Mutations in a minibinder against a PaREP1 family protein

The target is a PaREP1 family protein from Thermoprotei: MNIIVAEELTKPWIDMKKYQEDRLKEAWYEADLAERLMNDGLLRNAAGKAYQAVKAYVAAVAVNFRPQLAKYFPGKKKISPSKEVEKVDWIIAIMPSSKLRKVVAIIGDDQLRLLTEIALDLHEFQYNGFDKDSEVSRYDSEEFVKKDILYIVNFIKSKVKG

The starting binder is: MDKEANEVIEQIRELIRKELRNDDDILIELYLALIAIEEEDKKLFAFILLEARRDFSDDQKEVIKKIAKLSKEERKEVKEYLKEQNKKYYSLFE

Here is the predicted structure of the unmutated complex.
């Protein structure tokens, strides 16, 4: 089987518009994989893909909010011994999970903030499974994991053409 | 019992035993590649490869080629095996 290998993901500091387009495509594919894995009973893998879909989508939206984000991510990030990029562009490029809540708060979209909280709960579920210790449980049944995965999938697919 | 499906399953077991990589990555990568083969979706397959951020090993490529040659029924057997192995992987951490 010969596979056409896609070119390396464009970086924001090279071509911000192409970066945005690539992240939207990624979001759609990750959402579709999440749905397929869920339907096959691989809920923890599906949760992981749903989280990745939101992360990619937030990265794409963040492109449109670069001026606002720059106020909160000042300075430069050294990405190699000989190259620095604007910190804001590095944040948009990497979208680290530890900054995801801050990014969507700066964007100021209530739907995106809800989507992000669900995605972070699914990310935790991917690694921890159901809460077996008692008093605090993010998920205690497959039904509500599936509802949250489908919420993300339907949202992403409504915003992005496949 | 399908002989061709069993041969592929045994190759997957040997690939996992040779382990210098995360078993999780191998199991889910093969499962997703199988889905892409079922759909005859070259774009999906290319996306799975890019997302993994690594080249498939020669051993993985050989398994994928054999999966592609299986009948629908034989692929269903391999798919069920991979599904069960992915579930078992996560149960090791409970």
């Amino acid at each position: 089987m010969n596979i056409i290998v896609a070119e390396e993901l464009t970086k924001p500091w090279i071509d911000m518009k192409k970066y945005q387009e690539d992240r939207l495509k990624e979001a759609w594919y990750e959402a579709d994989l999440a749905e397929r894995l869920m339907n096959d009973g691989l809920l923890r893998n599906a949760a992981g893909k749903a989280y990745q879909a939101v992360k990619a989508y937030v990265a794409a939206v963040a492109v449109n909010f670069r001026p606002q984000l720059a106020k909160y991510f000042p300075g430069k990030k050294k990405i190699s011994p000989s190259k620095e990029v604007e910190k804001v562009d590095w944040i948009i490029a990497i979208m680290p999970s530890s900054k995801l809540r801050k990014v969507v708060a700066i964007i100021g979209d209530d739907q995106l903030r809800l989507l992000t909280e669900i995605a972070l709960d699914l990310h935790e579920f991917q690694y921890n499974g159901f809460d077996k210790d008692s008093e605090v449980s993010r998920y205690d049944s497959e039904e509500f994991v599936k509802k949250d995965i489908l919420y993300i999938v339907n949202f992403i697919k409504s915003k992005v053409k496949g | 019992m399908d002989k061709e499906a069993n041969e592929v399953i045994e190759q997957i077991r040997e690939l996992i035993r040779k382990e210098l990589r995360n078993d999780d990555d191998i199991l889910i990568e093969l499962y997703l590649a199988l889905i892409a083969i079922e759909e005859e979706d070259k774009k999906l397959f290319a996306f799975i490869l890019l997302e993994a951020r690594r080249d498939f090993s020669d051993d993985q490529k050989e398994v994928i080629k054999k999966i592609a040659k299986l009948s629908k029924e034989e692929r269903k057997e391999v798919k069920e095996y991979l599904k069960e192995q992915n579930k078992k992987y996560y149960s090791l951490f409970e």

All structures and binding changes here are computed predictions, not experimental observations.

What happens when the binder takes p.Phe47Tyr in helix 3 and p.Glu94Asn at its C-terminus? The variant is predicted to bind more tightly and becomes the current lead. Tyr47 still lies against target Glu26, Tyr29 and Glu30, giving up Leu33 but adding a hydrogen bond to Glu30, which a phenylalanine side chain cannot make. Asn94 trades a salt bridge with target Arg44 for packing and a hydrogen bond to the backbone of target Asn128. Either new bond could contribute.

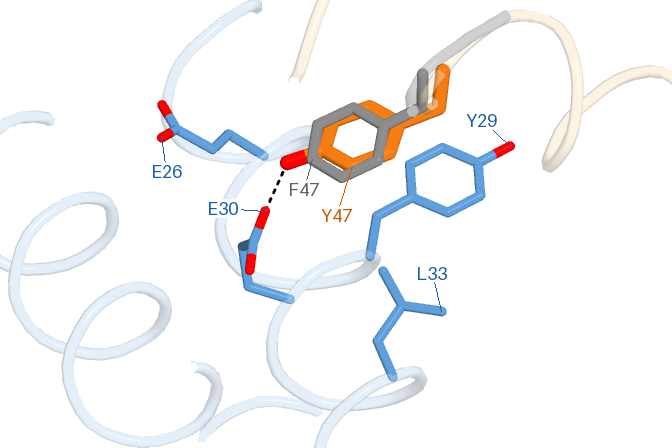
Binder p.Phe47Tyr, with the old side chain gray, the new one orange, and target Glu26, Tyr29, Glu30 and Leu33 blue. Only one of the repeated predictions is pictured each time, with dashes for its possible hydrogen bonds; a bond that most other predictions lack is treated as absent in the text.

How does the current lead respond to p.Lys42Glu and p.Leu49Ile in helix 3, with p.Lys65Leu in helix 4? Predicted binding tightens, and this variant becomes the current lead, carrying all five mutations forward. The mutated sites explain little: Glu42 and Leu65 have no lasting target contact, and Ile49 only grazes target Ile4, where leucine grazed Ile3, Ile4 and Ala6. Elsewhere, binder Lys83 gains a hydrogen bond to the backbone of target Asp40 and binder Lys87 meets target Leu42, so the benefit may be indirect.

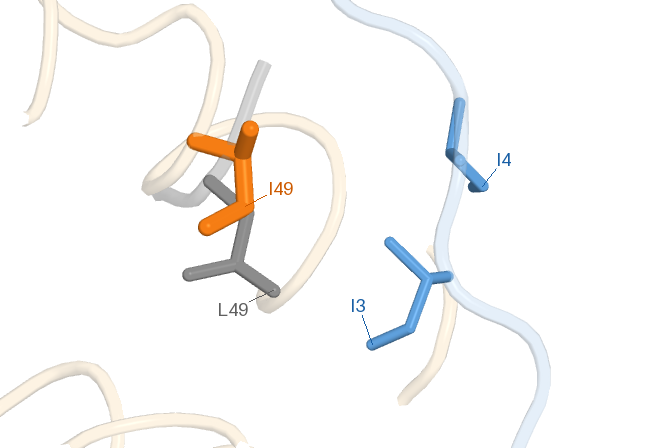
Binder p.Leu49Ile beside target Ile3 and Ile4.

What follows from p.Leu44Met in helix 3 and p.Asn94Leu at the C-terminus? This variant is predicted to bind more weakly, so the current lead stays. Leu44 rests on target Tyr29 and Leu33, whereas the longer methionine leaves Tyr29 for Arg36. Position 94 remains peripheral, but nearby binder Ser91 and Leu92 lose their backbone hydrogen bonds to target Arg44 and Phe130. Either the altered packing or a loosened tail could be responsible.

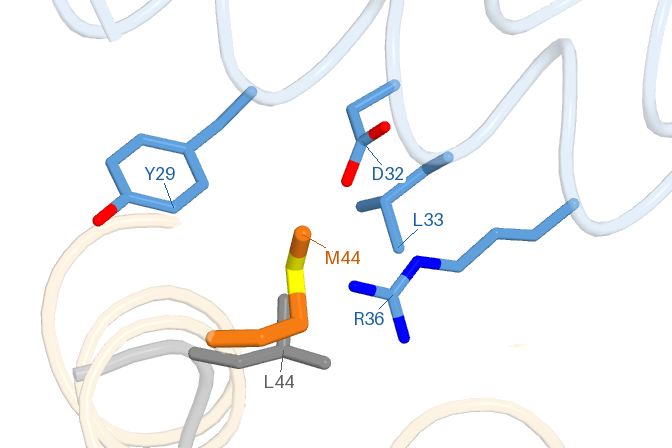
Binder p.Leu44Met with target Tyr29, Asp32, Leu33 and Arg36.

What about p.Leu32Ile in helix 2, p.Leu50Tyr in helix 3 and p.Leu92Ile in the tail? Predicted binding is about the same, and the mutations are not kept. Ile32 preserves the contacts with target Leu33 and Leu37. Ile92 exchanges target Leu43 for Arg44 while retaining Phe130 and Glu142, and Tyr50 settles against target Ile3 and Ala6. The two isoleucines appear to do much of the same nonpolar work as the leucines.

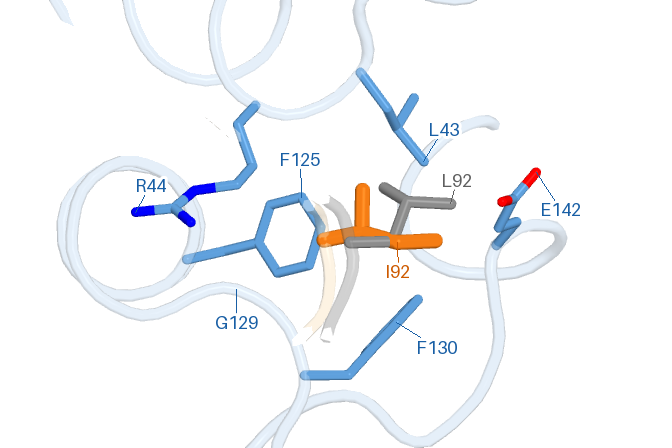
Binder p.Leu92Ile among target residues including Leu43, Arg44, Phe130 and Glu142.

How do p.Ile35Leu in helix 2, p.Leu44Phe in helix 3 and p.Arg53Tyr in the following loop fare? The variant is predicted to bind more weakly and is set aside. The binder adopts a different pose, with Phe44 against target Lys78 through Pro81 instead of Tyr29 and Leu33. Tyr53 loses the arginine's contact with target Leu9, and Leu35 has no steady partner. With the whole binder repositioned, no single mutation can be blamed.

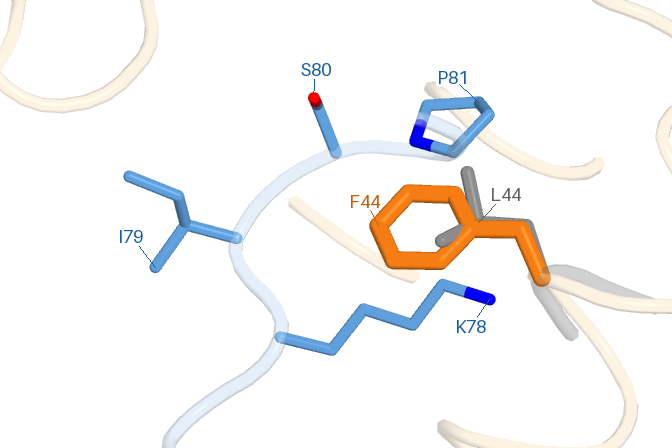
Binder p.Leu44Phe near target Lys78, Ile79, Ser80 and Pro81, with the old binder overlaid on the new pose.

What is the effect of p.Glu39Lys in helix 2 with p.Leu50Asn in helix 3? Weaker binding is predicted, leaving the current lead in place. Glu39 forms a salt bridge with target Arg36, and lysine replaces that attraction with a like charge that hardly makes contact. Asn50 gains packing and a hydrogen bond to the backbone of target Val5. The charge reversal is a plausible cause, though it is not tested alone.

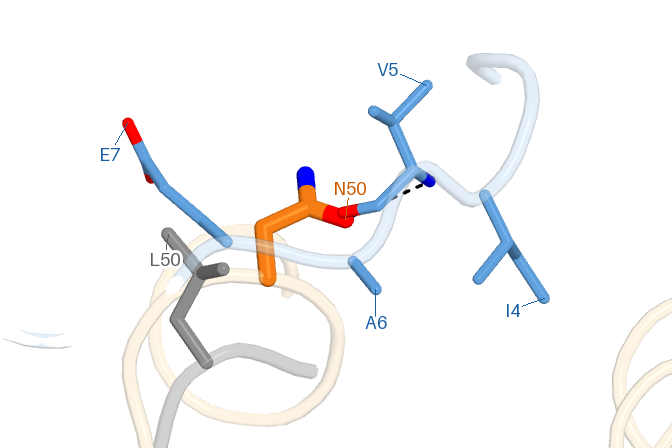
Binder p.Leu50Asn alongside target Ile4, Val5, Ala6 and Glu7.

What if p.Ile28Leu in helix 2 joins p.Leu44Phe and p.Leu50Asn? The combination is predicted to bind far more weakly and is dropped. Leu28 still meets target Leu37 and Asn45, Phe44 keeps target Tyr29 and Leu33, and Asn50 bonds to the backbone of target Glu7. However, binder Glu29 loses its salt bridge to target Lys49, and binder Lys83 its hydrogen bond to target Asp40. Changed side-chain shapes may disturb polar pairs some distance away.

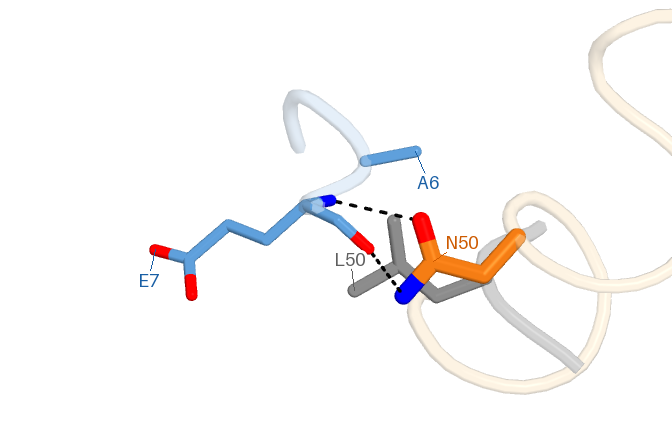
Binder p.Leu50Asn next to target Ala6 and Glu7.

How does p.Leu44Phe behave when paired with p.Ala68Ser in helix 4? Predicted binding is again far weaker, and the current lead stands. Position 68 only brushes target Met1 with either side chain. Phe44 remains on target Tyr29 and Leu33, yet the same links to target Lys49 and Asp40 disappear. This suggests that the larger, rigid ring is accommodated at a cost to the rest of the interface.

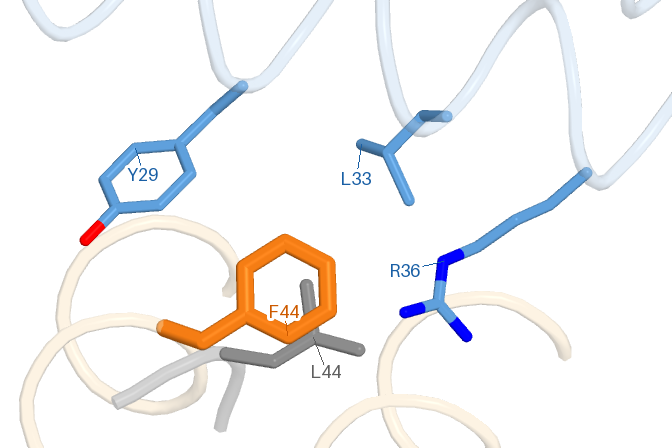
Binder p.Leu44Phe with target Tyr29, Leu33 and Arg36.

What comes of p.Ile37Val in helix 2, p.Leu65Ile in helix 4 and p.Ser91Met in the tail? The variant is predicted to bind much more weakly and is not adopted. The shorter Val37 no longer reaches target Met1, and Met91 lacks the backbone hydrogen bond that Ser91 makes to target Arg44. Ile65 picks up target Ile3, but the pose shifts and binder Leu44 parts from target Tyr29. The scattered losses probably outweigh that gain.

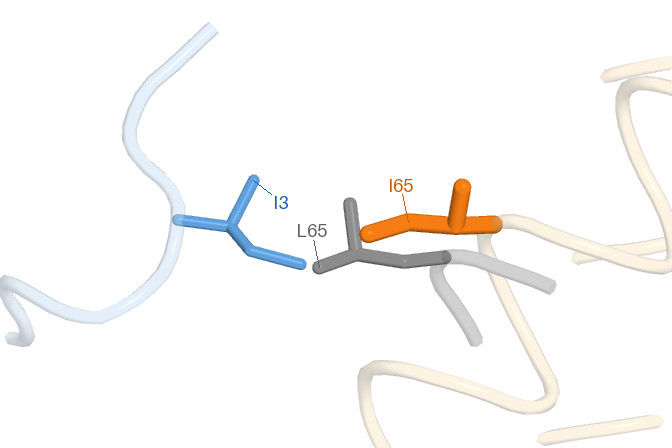
Binder p.Leu65Ile beside target Ile3.

Where do p.Glu29Asp in helix 2 and p.Asp41Leu in the next loop take the design? Far weaker binding is predicted, so neither is kept. In the current lead, Glu29 pairs with target Lys49 and Asp41 lightly touches target Arg36. A shorter acid might not reach the lysine, and leucine removes a negative charge near the arginine, but the variant cannot be placed reliably enough to check either idea.

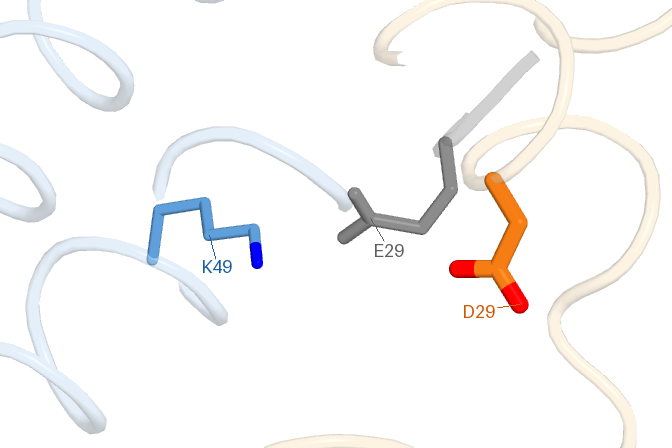
Binder p.Glu29Asp with target Lys49.

What do p.Ile35Leu and p.Leu44Phe do when binder Arg53 is left unchanged? This pair is predicted to bind far more weakly than the current lead and is discarded. Leu35 loses a faint contact with target Arg36, while Phe44 spreads across target Tyr29, Leu33 and Arg36. The salt bridge to target Lys49 and the hydrogen bond to the backbone of target Asp40 vanish once more. Broader local packing evidently need not mean a better overall fit.

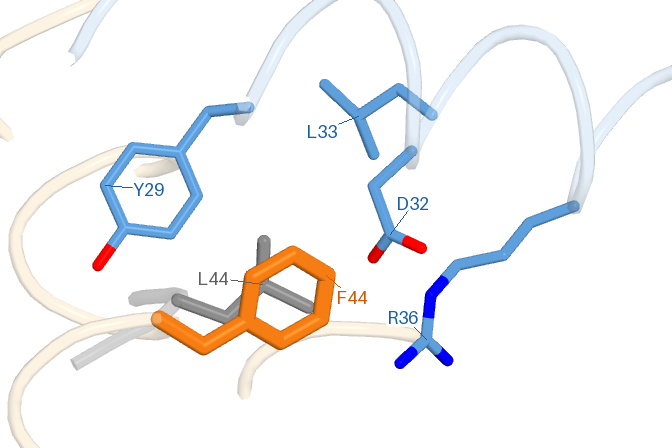
Binder p.Leu44Phe among target Tyr29, Asp32, Leu33 and Arg36.

How do p.Arg53Trp in the loop after helix 3 and p.Ala68Arg in helix 4 affect binding? The prediction is much weaker binding, and the current lead is retained. Arg53 lies against target Leu9, close to the positive Lys11 and Arg23. Tryptophan removes that charge repulsion but also leaves Leu9, merely skimming target Ala6. Arg68 gains packing on target Met1, while the binder's tail loses its hydrogen bonds to target Arg44 and Phe130, which may account for part of the drop.

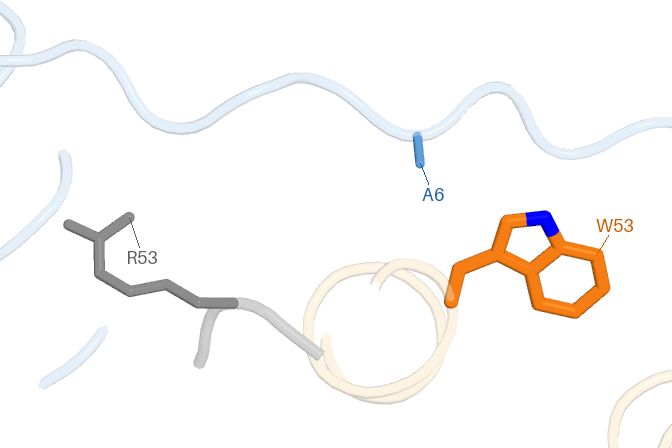
Binder p.Arg53Trp near target Ala6, with the old binder overlaid on the new pose.

What results from p.Leu44Tyr, p.Phe45Tyr and p.Leu50Ile, all in helix 3? The variant is predicted to bind far more weakly and goes no further. Its position on the target is uncertain, so only the old contacts offer clues. Leu44 covers target Tyr29 and Leu33, Phe45 meets target Met1, and Leu50 is marginal. The tyrosines may bring too much bulk and polarity to these largely nonpolar contacts.

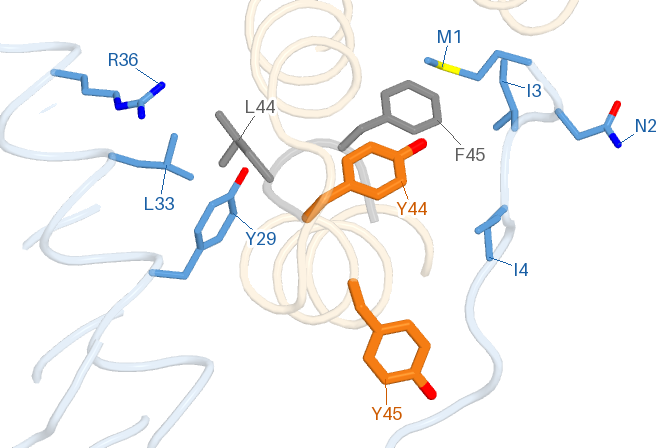
Binder p.Leu44Tyr and p.Phe45Tyr with target residues including Met1, Ile3, Tyr29 and Leu33.

How does helix 2 take p.Ile28Leu, p.Leu32Ala and p.Ile37Leu? Binding is predicted to weaken, so the current lead is unchanged. Ala32 keeps target Leu33 but no longer reaches target Leu37, and the binder's new Leu37 loses target Met1. Leu28 adds target Lys49 to its existing partners. Thinner hydrophobic packing is a reasonable explanation, although the mutations' separate effects are unknown.

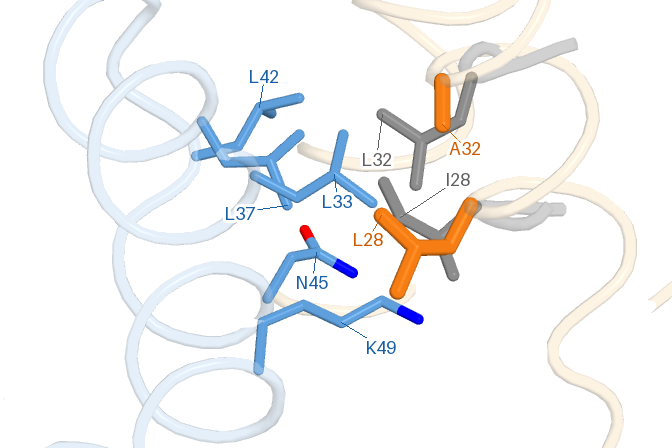
Binder p.Ile28Leu and p.Leu32Ala with target Leu33, Leu37, Leu42, Asn45 and Lys49.

What happens with p.Ile28Ala and p.Glu39Pro in helix 2, plus the loop mutation p.Glu51Gly? This variant is predicted to bind much more weakly and is rejected. No dependable arrangement of the complex emerges. Alanine would shrink the side chain that meets target Leu37 and Asn45, while proline would remove the salt bridge to target Arg36 and could distort the helix. Glu51 has no stable target contact to lose, though glycine may loosen its loop.

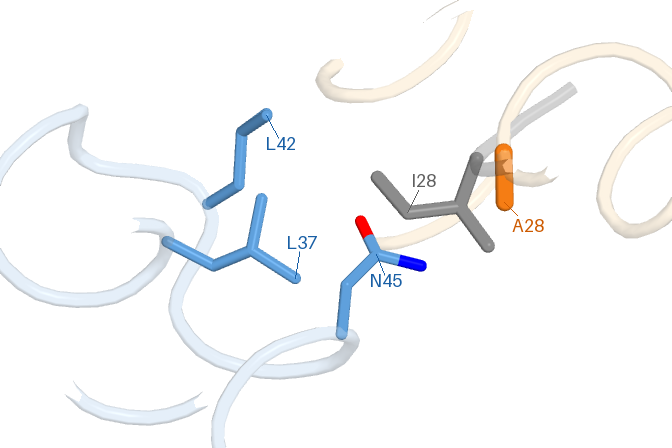
Binder p.Ile28Ala near target Leu37, Leu42 and Asn45, with the variant overlaid on the earlier design's pose.

What do p.Lys43Leu in helix 3 and p.Glu51Ser in the adjoining loop change? Predicted binding becomes far weaker, and both are left behind. Position 43 only grazes the target before and after, and Ser51 makes just a faint contact with target Glu7, which hardly explains so large a drop. The effect may pass through their neighbours, since binder Leu44 loses target Tyr29 and binder Tyr47 loses target Glu26.

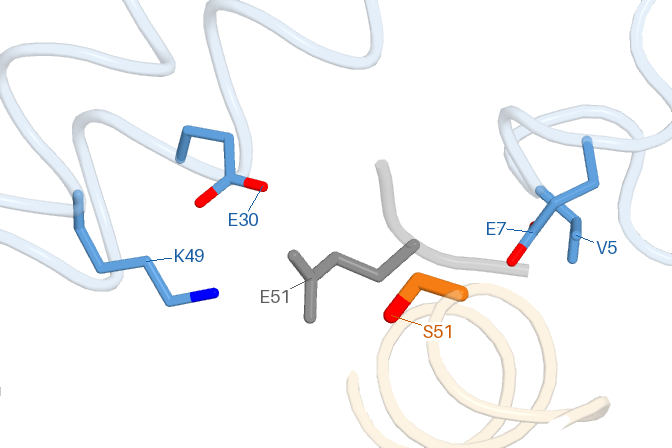
Binder p.Glu51Ser with target Val5, Glu7, Glu30 and Lys49.

How does the design fare with p.Tyr31Ala in helix 2 and p.Phe45Lys and p.Leu50Glu in helix 3? It is predicted to bind far more weakly, and the current lead holds. Tyr31 lays its ring on target Leu37 and Leu42 and hydrogen bonds to target Asp40, roles alanine cannot fill. Lys45 puts a charge where phenylalanine meets target Met1, and Glu50 could repel target Glu7. These remain inferences, because the variant's placement is unresolved.

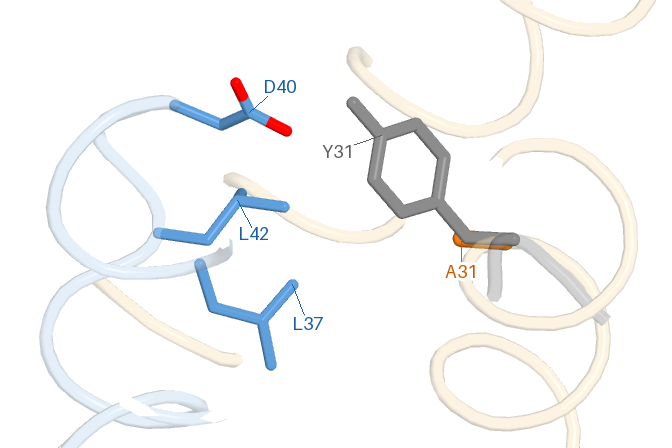
Binder p.Tyr31Ala near target Leu37, Asp40 and Leu42, with the variant overlaid on the earlier design's pose.

What is the outcome of p.Ala46Pro in helix 3, p.Glu51Gln in the loop and p.Ala68Leu in helix 4? Much weaker binding is predicted, and none is carried forward. These positions touch the target lightly at most, with Gln51 just reaching target Glu30. Proline lacks the backbone hydrogen bond donor that a helix uses, so it may disturb the segment holding binder Leu44 and Tyr47. Binder Lys83 also loses its bond to target Asp40.

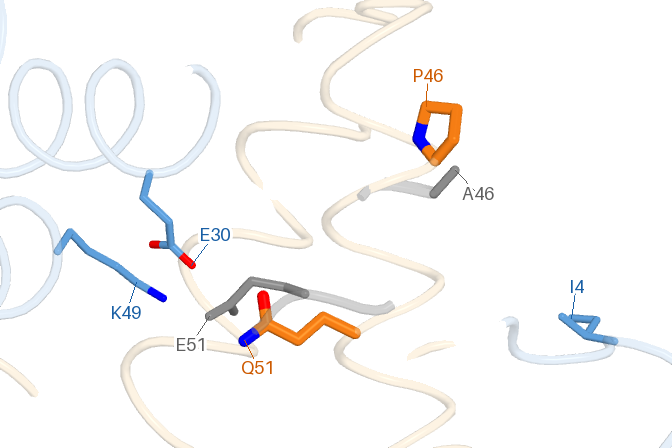
Binder p.Glu51Gln and p.Ala46Pro with target Ile4, Glu30 and Lys49.

The best design overall is the second variant, which carries p.Lys42Glu, p.Phe47Tyr, p.Leu49Ile, p.Lys65Leu and p.Glu94Asn and is predicted to bind far more tightly than the starting binder.

Its sequence is: MDKEANEVIEQIRELIRKELRNDDDILIELYLALIAIEEEDEKLFAYIILEARRDFSDDQKEVILKIAKLSKEERKEVKEYLKEQNKKYYSLFN

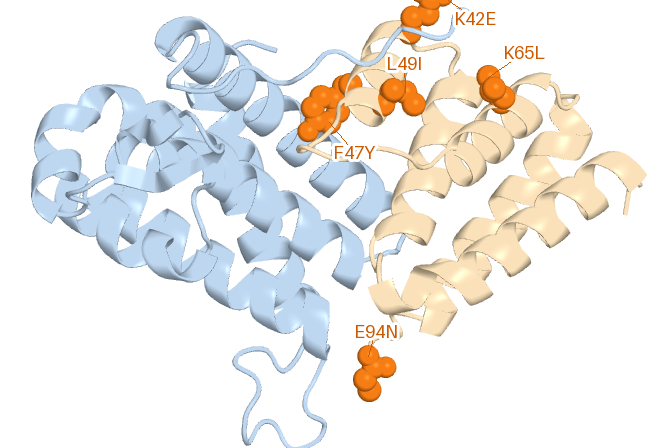
The final complex, with the target pale blue, the binder pale orange and side chains that differ from the start as orange spheres.

The predictions favor a binder that covers target Tyr29, Leu33 and Leu37 with medium-sized aliphatic side chains: isoleucine at 28, leucine or isoleucine at 32, and leucine at 44. Tyrosines at binder positions 31 and 47 suit places where nonpolar surface adjoins an acid, combining ring packing with hydrogen bonds to target Asp40 and Glu30. Binder Glu29 and Glu39 supply negative charges for target Lys49 and Arg36.

Around this core, the favored design sets hydrophobic Ile37 and Phe45 against target Met1, and Arg53 against target Leu9. Its Lys83, Asn86 and Lys87 lie along target Asp40 and Leu42. Its tail, from Tyr90 to Phe93, holds target Arg44 and Phe130 through packing and backbone hydrogen bonds.

The predictions argue against methionine or aromatic rings at binder position 44, alanine at 28, 31 or 32, shortening or reversing the salt-bridging acids, and proline within the contacting helices. Each of these was tried alongside other mutations, so they are cautions rather than isolated effects. A new local contact is worth judging by whether the rest of the interface survives it.